The target is a DNA modification methylase from Lysinibacillus, or possibly one domain of it.

Target sequence: MNEVNVGQTLSTDINVITAEINAYQRVAGEAIFEIGRRLHEVKYNPRKFDLPVGTDKEGREIVARGAWGEFLSSINTSIDSAKWFIAVFIELGGETNRWLTTNKGVDFLYRIATMPKEQRDQPHTILSTGEVKTVDEI

Starting binder sequence: SELEALRASEPRVMARAQRLAARMLEGEFDEDPGVDPEERLRGKQRFLPNLFQTLQQMFLARFRELEAEEAARAAQ

In silico complex, binder last:
Amino acid sequence: MNEVNVGQTLSTDINVITAEINAYQRVAGEAIFEIGRRLHEVKYNPRKFDLPVGTDKEGREIVARGAWGEFLSSINTSIDSAKWFIAVFIELGGETNRWLTTNKGVDFLYRIATMPKEQRDQPHTILSTGEVKTVDEI
Amino acid sequence: SELEALRASEPRVMARAQRLAARMLEGEFDEDPGVDPEERLRGKQRFLPNLFQTLQQMFLARFRELEAEEAARAAQ
């Protein structure tokens, strides 16, 4: 269970809720690329994440097979699905990246997840730049 | 113009996505030997529509943003 935002009270202002829905929709729309980017980062950088090191068929360092399987299991992701996400990132990410709203949507969720409780109860909006602002700051 | 660049980019990206989907359906990325082929196909049938929906939503959102920016400048 994700405990993030458990204590957050929803806004009663329709304009604020609309802005929040739009922000989550943008994050959901970008999710496939951001999942692929992160899976790729973990798989090809085992030392960075203190994971067991193995090699692929070309001799490049990757997360060791058993540890890779355990990691994917921990995030409820199959080996095939991970390959598909990574393929999307590798094959489509370059040209598509210009048109993504950046990874600011994911950063928004992270900021909300780590925000002090008092601030989490205030209405928020995301600007077209991906910045998080309280309603008063608009 | 950025709008012209976006309009030009969309068909190229969608064509690349279609080619990637074809390669995926042909098995280029089939890595797990223990998965039943029918189960694997059902996974692709769930994944690929999400990919195309994501791309469509991304381009639509960006198009709307650029149109709004142009409309705002024109209203000065």
């Amino acid at each position: 269970m994700n405990e993030v935002n458990v204590g957050q009270t929803l806004s009663t202002d329709i304009n604020v809720i609309t802005a929040e829905i739009n922000a989550y929709q943008r994050v959901a729309g970008e999710a496939i690329f951001e999942i692929g980017r992160r899976l790729h980062e973990v798989k090809y950088n085992p030392r960075k994440f203190d994971l067991p090191v193995g090699t692929d068929k070309e001799g490049r360092e990757i997360v060791a097979r058993g540890a890779w399987g355990e990691f994917l299991s921990s995030i409820n992701t199959s080996i095939d699905s991970a390959k598909w996400f990574i393929a999307v990132f590798i094959e489509l990410g370059g040209e598509t990246n210009r048109w993504l709203t950046t990874n600011k949507g994911v950063d928004f969720l992270y900021r909300i997840a780590t925000m002090p409780k008092e601030q989490r109860d205030q209405p928020h909006t995301i600007l077209s730049t991906g910045e998080v602002k309280t309603v008063d700051e608009i | 113009s950025e709008l012209e660049a976006l309009r030009a980019s969309e068909p190229r990206v969608m064509a690349r996505a279609q080619r990637l989907a074809a390669r995926m359906l042909e098995g280029e990325f089939d890595e797990d030997p223990g998965v039943d082929p029918e189960e694997r196909l059902r996974g692709k049938q769930r994944f690929l529509p999400n990919l195309f929906q994501t791309l469509q939503q991304m381009f639509l959102a960006r198009f709307r943003e650029l149109e709004a920016e142009e409309a705002a400048r024109a209203a000065q």

All structures and effects on binding described here come from computation, not experiment.

The first mutant of the starting binder, which serves as parent, is V13S+M24W. Both residues lie in the binder's first helix, V13 against target E95 and M24 against target W84. Predicted recognition is much poorer, and no reliable complex emerges. Serine offers less nonpolar surface and tryptophan needs more room, but either explanation is conjecture.

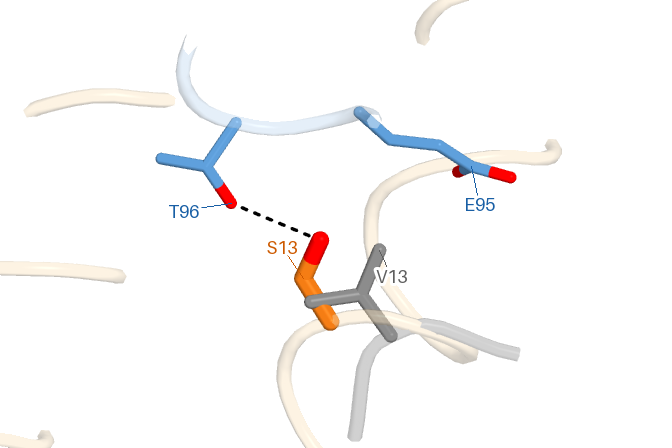
V13S near target E95 and T96, with the old side chain gray, the new one orange and target residues blue. Throughout, dashed lines are the polar contacts of just the one model drawn; the description keeps to bonds found in a majority of the models.

In S9A+R23K+R62Y, first-helix S9 starts out hydrogen-bonded to target E95 and W99, R23 pairs with target E91, and second-helix R62 rests on W99. When these mutations are modeled, the complex is greatly destabilized, leaving no trustworthy pose. Alanine cannot make serine's side-chain hydrogen bonds, although the other mutations may also contribute.

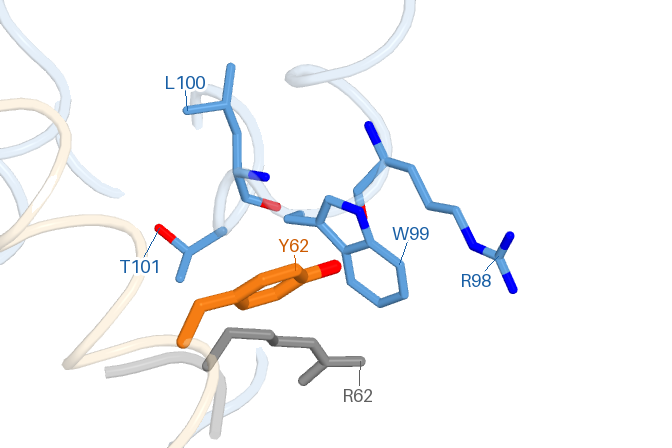
R62Y laid onto the parent's pose, with target R98, W99, L100 and T101.

R12A+R23K+L51M alters the arginines that form salt bridges with target E95 and E91, along with a second-helix leucine nestled among target I32, V88 and L92. Should these mutations be made, recognition is expected to deteriorate sharply. The binding arrangement is again uncertain. R23K is shared with the previous mutant, which makes it a suspect without isolating it.

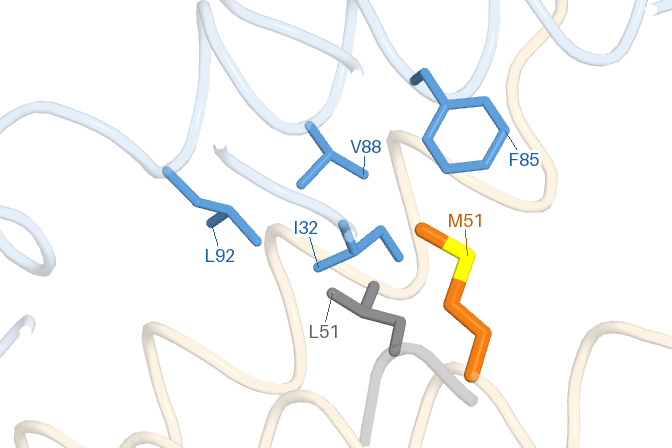
L51M laid onto the parent's pose, with target I32, F85, V88 and L92.

A5E+F29D+F63A replaces a first-helix alanine touching target W99, a loop phenylalanine lying on target K83 and A87, and a second-helix residue with no lasting contact. Predicted recognition is far poorer than in the parent. The binder shifts, E5 and D29 pair with target R98 and R65 respectively, and the loop loses its backbone hydrogen bonds to target D80. The new salt bridges may be poor compensation for a dislodged loop.

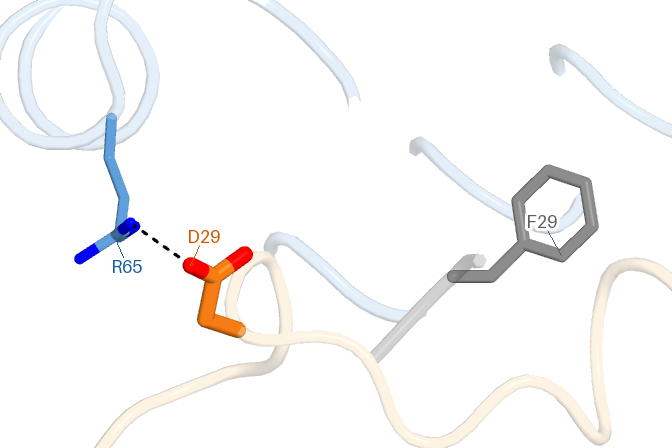
F29D beside target R65, with the old binder laid onto the new pose.

A5E+R64E combines the same mutation beside target W99 with a charge reversal at a second-helix position that has no steady partner. In this variant, predicted recognition is better, and it becomes the parent. E5 bridges to target R98 and binder R62 gains a hydrogen bond to the W99 backbone, while E64 stays clear of the target. Charge pairing at position 5 is a plausible cause, though R64E could act indirectly. The previous mutant's loss now seems to lie with F29D or F63A.

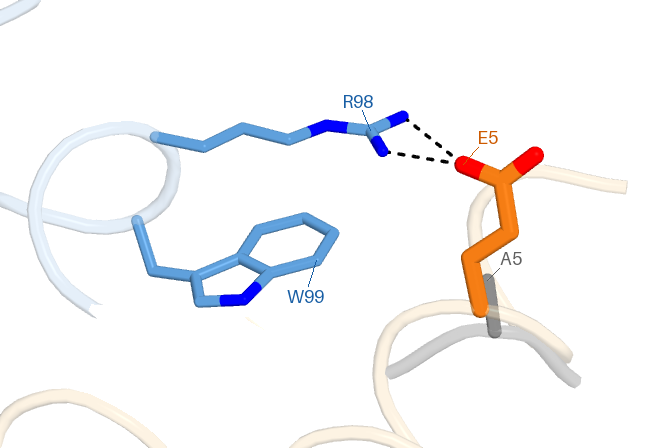
A5E beside target R98 and W99, with the old binder laid onto the new pose.

L6H+R62S changes two residues that touch target W99, of which R62 also hydrogen-bonds to that residue's backbone and to target T101. When the pair is modeled, the complex is destabilized. H6 contacts target R98 and W99, and S62 still touches W99, but the arginine's hydrogen bonds disappear, as does that from binder S9 to target E95. Serine is probably too short to stand in for arginine here.

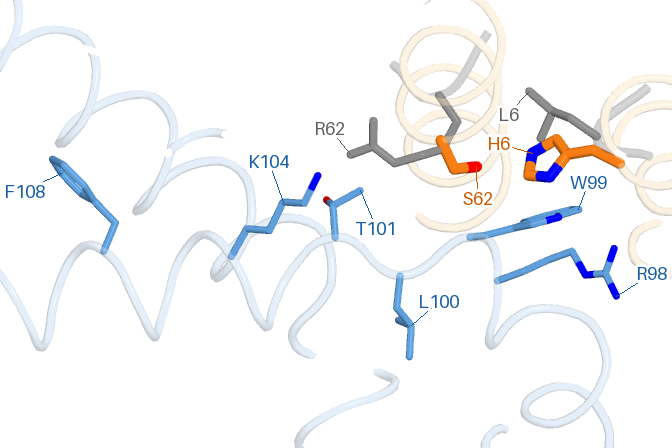
R62S and L6H, with target residues including R98, W99, T101 and K104.

F47Y+E64L adds a hydroxyl to a second-helix ring set among target I32, W84, F85 and V88, and makes the noncontacting position 64 hydrophobic. Should both be made, predicted recognition will deteriorate greatly. Y47 loses I32, and binder T54 loses its hydrogen bond to the backbone of target G29. A hydroxyl may be costly in this nonpolar pocket, although E64L also removes a charge introduced in the parent.

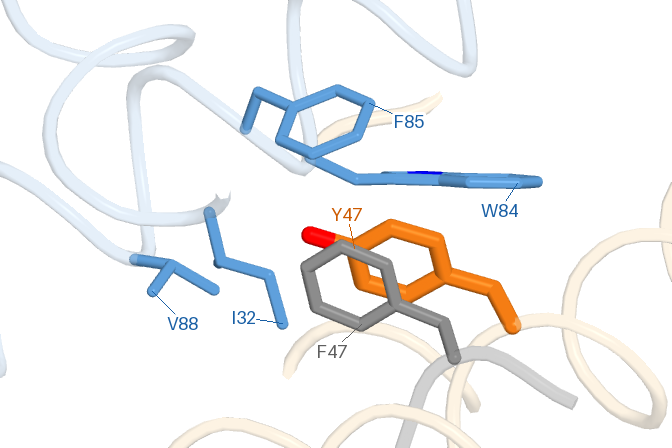
F47Y among target I32, W84, F85 and V88.

In R16Y+M24Y, the first helix gives up an arginine that touches target L92 and pairs with E95, and the methionine on target W84. Computed recognition is far poorer than in the parent. The tyrosines keep L92 and W84 respectively, but the salt bridge is gone, the binder moves, and its F47 parts from target I32. The rings may be too bulky to let the helices settle as before.

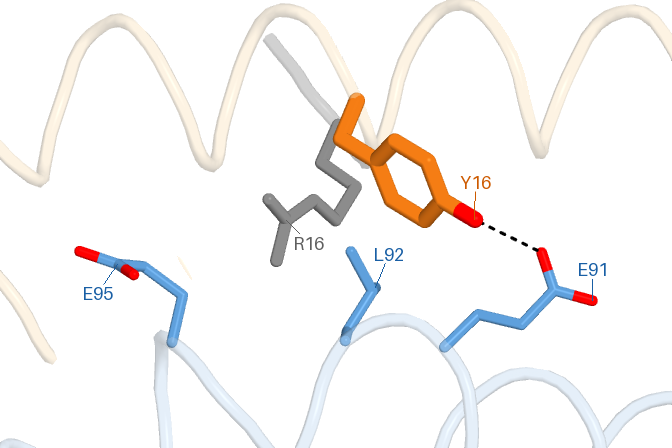
R16Y beside target E91, L92 and E95.

R23V+E31I removes the partner of target E91 and a loop glutamate that pairs with target K83, touches I79 and hydrogen-bonds through its backbone to D80. Predicted recognition is much poorer, with no dependable structure for the complex. Neither hydrophobic replacement can form a salt bridge, so charged target groups are presumably left without partners.

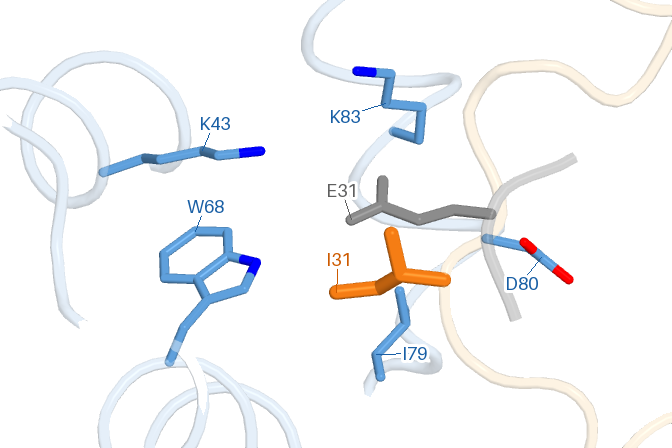
E31I laid onto the parent's pose, with target residues including I79, D80 and K83.

M58Y+L60N concerns the second helix, where M58 fits against target T96, W99 and L100 and L60 has no persistent contact. When it is modeled, the complex is strongly destabilized. Y58 reaches target R26 and G29 and hydrogen-bonds to the W99 backbone, but the binder shifts and its L51 leaves target L92. The rigid ring may displace the helix, and asparagine, a poor helix former, could add to the cost.

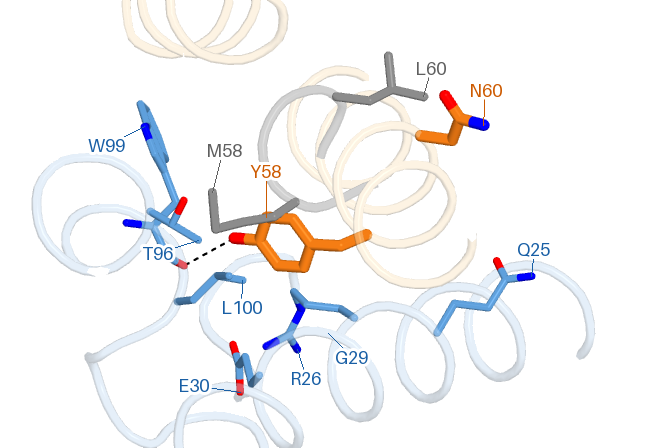
M58Y and L60N, with target residues including R26, G29, T96, W99 and L100.

L20V+Q56I shortens a first-helix leucine spanning target A87, V88, E91 and L92, and replaces a second-helix glutamine that makes no regular contact. Recognition is expected to continue essentially unaltered, and the parent is retained. In a shifted pose, V20 touches only E91 and I56 finds no partner. The contacts do not explain this tolerance, but the full reach of leucine appears dispensable.

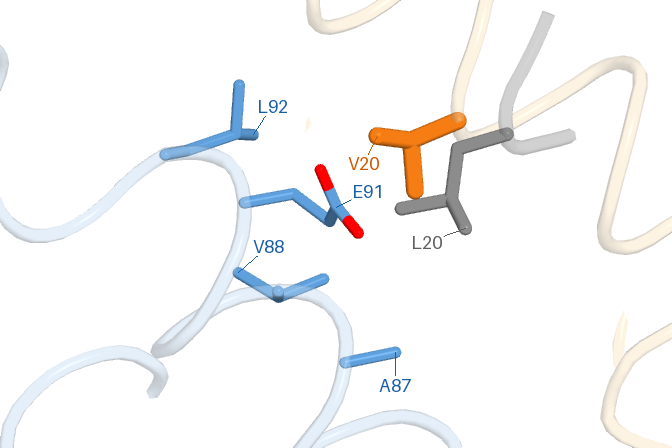
L20V beside target A87, V88, E91 and L92.

M24I+P49S+L66I changes the methionine on target W84 and two second-helix residues without steady contacts. Predicted recognition is improved over the parent, and this mutant takes its place. I24 remains on W84, now joined by binder F29, while I66 only grazes target W99 and S49 makes no contact. Compact isoleucine may leave room for F29, and removing proline may steady the helix, but the contributions cannot be separated. The gain comes even though binder D30 approaches the like-charged target D80 and R62 loses its bond to the W99 backbone.

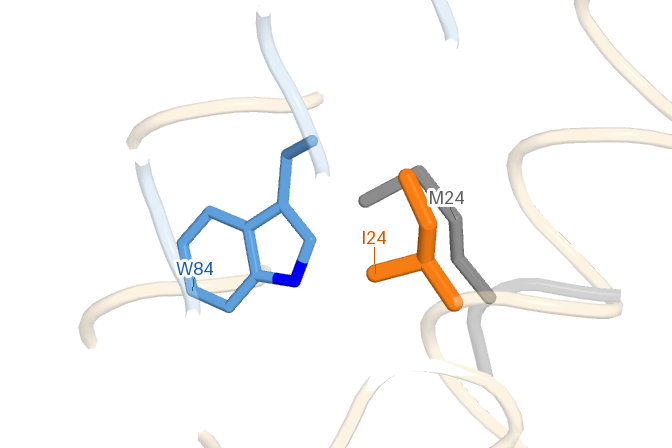
M24I against target W84.

R16W+M58L replaces an arginine that now just brushes target E91, L92 and E95, and the methionine on target T96, W99 and L100. In this variant, predicted recognition is much poorer. W16 lies on L92 and E95, but binder A17 loses L92, and L58 retains only L100. Together with the earlier tyrosine mutants, this suggests that position 16 accommodates rings badly or that position 58 needs methionine's long, flexible chain, or both.

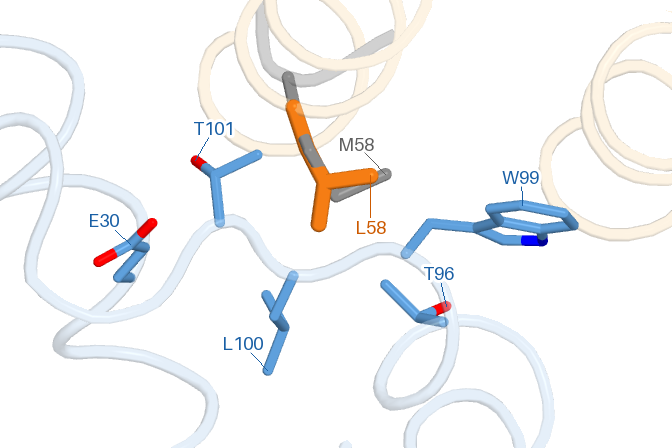
M58L with target residues including T96, W99 and L100.

E2L+D32Y changes a first-helix glutamate touching target W99 and a loop aspartate whose backbone hydrogen-bonds to target D80. When it is modeled, the complex is severely destabilized. L2 keeps W99, but Y32 has no stable contact, and neighboring E31 loses its hold on target I79 and D80. Because the lost bonds involve the binder's backbone, aspartate may serve mainly to shape the loop.

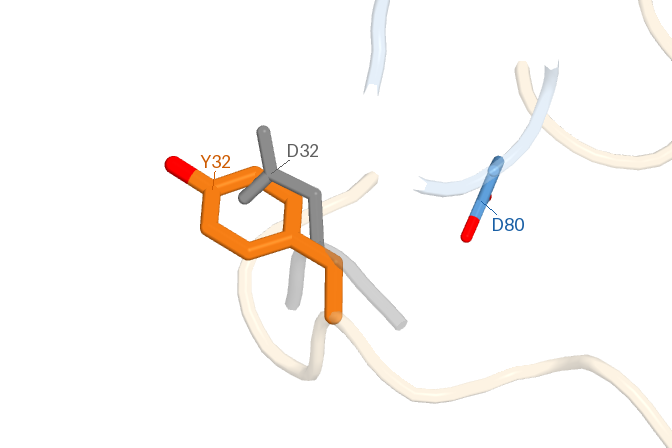
D32Y near target D80.

S9G+E69F removes the hydroxyl that bonds to target E95 and W99 and places a ring at a noncontacting second-helix position. Should these mutations be made, predicted recognition will deteriorate steeply. Neither new residue engages the target, the pose changes, and binder E2 and E5 slip off W99. As with the earlier alanine, the missing hydroxyl is a likely factor, and glycine may also loosen the helix.

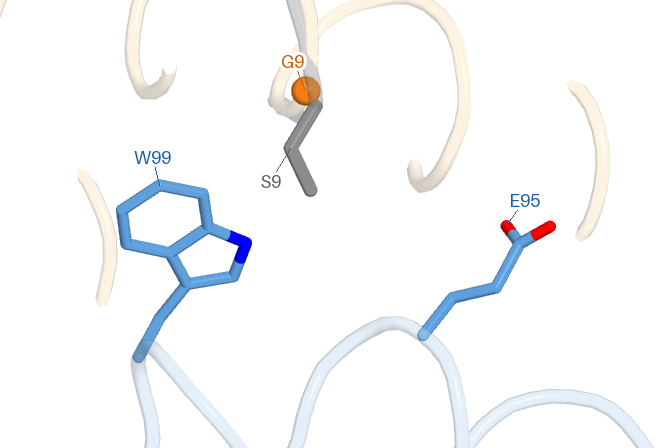
S9G beside target E95 and W99.

E31R+F47I reverses the charge of the loop residue now paired with target R65 and K83, and shrinks the ring among target I32, W84, F85 and V88. Computed recognition is far poorer than in the parent, and no convincing pose is found. Arginine would face positive charges, and isoleucine would probably underfill the pocket. Either could be responsible.

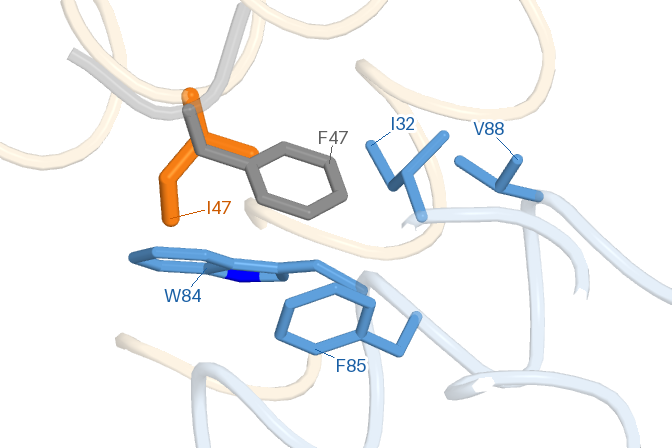
F47I laid onto the parent's pose, with target I32, W84, F85 and V88.

The best design overall carries A5E+M24I+P49S+R64E+L66I. Its interface is modeled with confidence, and it is predicted to bind far better than the starting binder.

Final binder sequence: SELEELRASEPRVMARAQRLAARILEGEFDEDPGVDPEERLRGKQRFLSNLFQTLQQMFLARFEEIEAEEAARAAQ

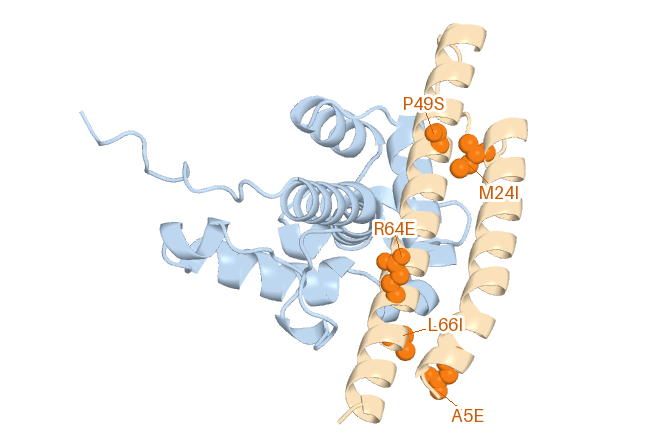
The final complex, with the target pale blue, the binder pale orange and side chains that differ from the start as orange spheres.

Since mutations were always tested in groups, the preferences at single positions remain inferences. The predictions favor a nonpolar center, with binder F47 and L51 covering the target patch around I32 and V88, flexible M58 on target T96, W99 and L100, and I24 and F29 sharing target W84. Position 20 tolerates a smaller hydrophobic residue. Target W99 is a second focus, surrounded by binder L6, F59, the long side chain of R62 and the hydrogen-bonding hydroxyl of S9.

Around these surfaces, the predictions favor complementary charges: binder E5 for target R98, R12 for E95, R23 for E91, R40 for D80, and E31 for R65 and K83. The loop should keep the shape that presents the backbone of binder residues 31 and 32 to target D80. They disfavor combinations that put aromatic rings at binder positions 16, 24, 32 or 58, replace F47 or F29, strip the hydroxyl from S9, or break the salt bridges of R23 and E31.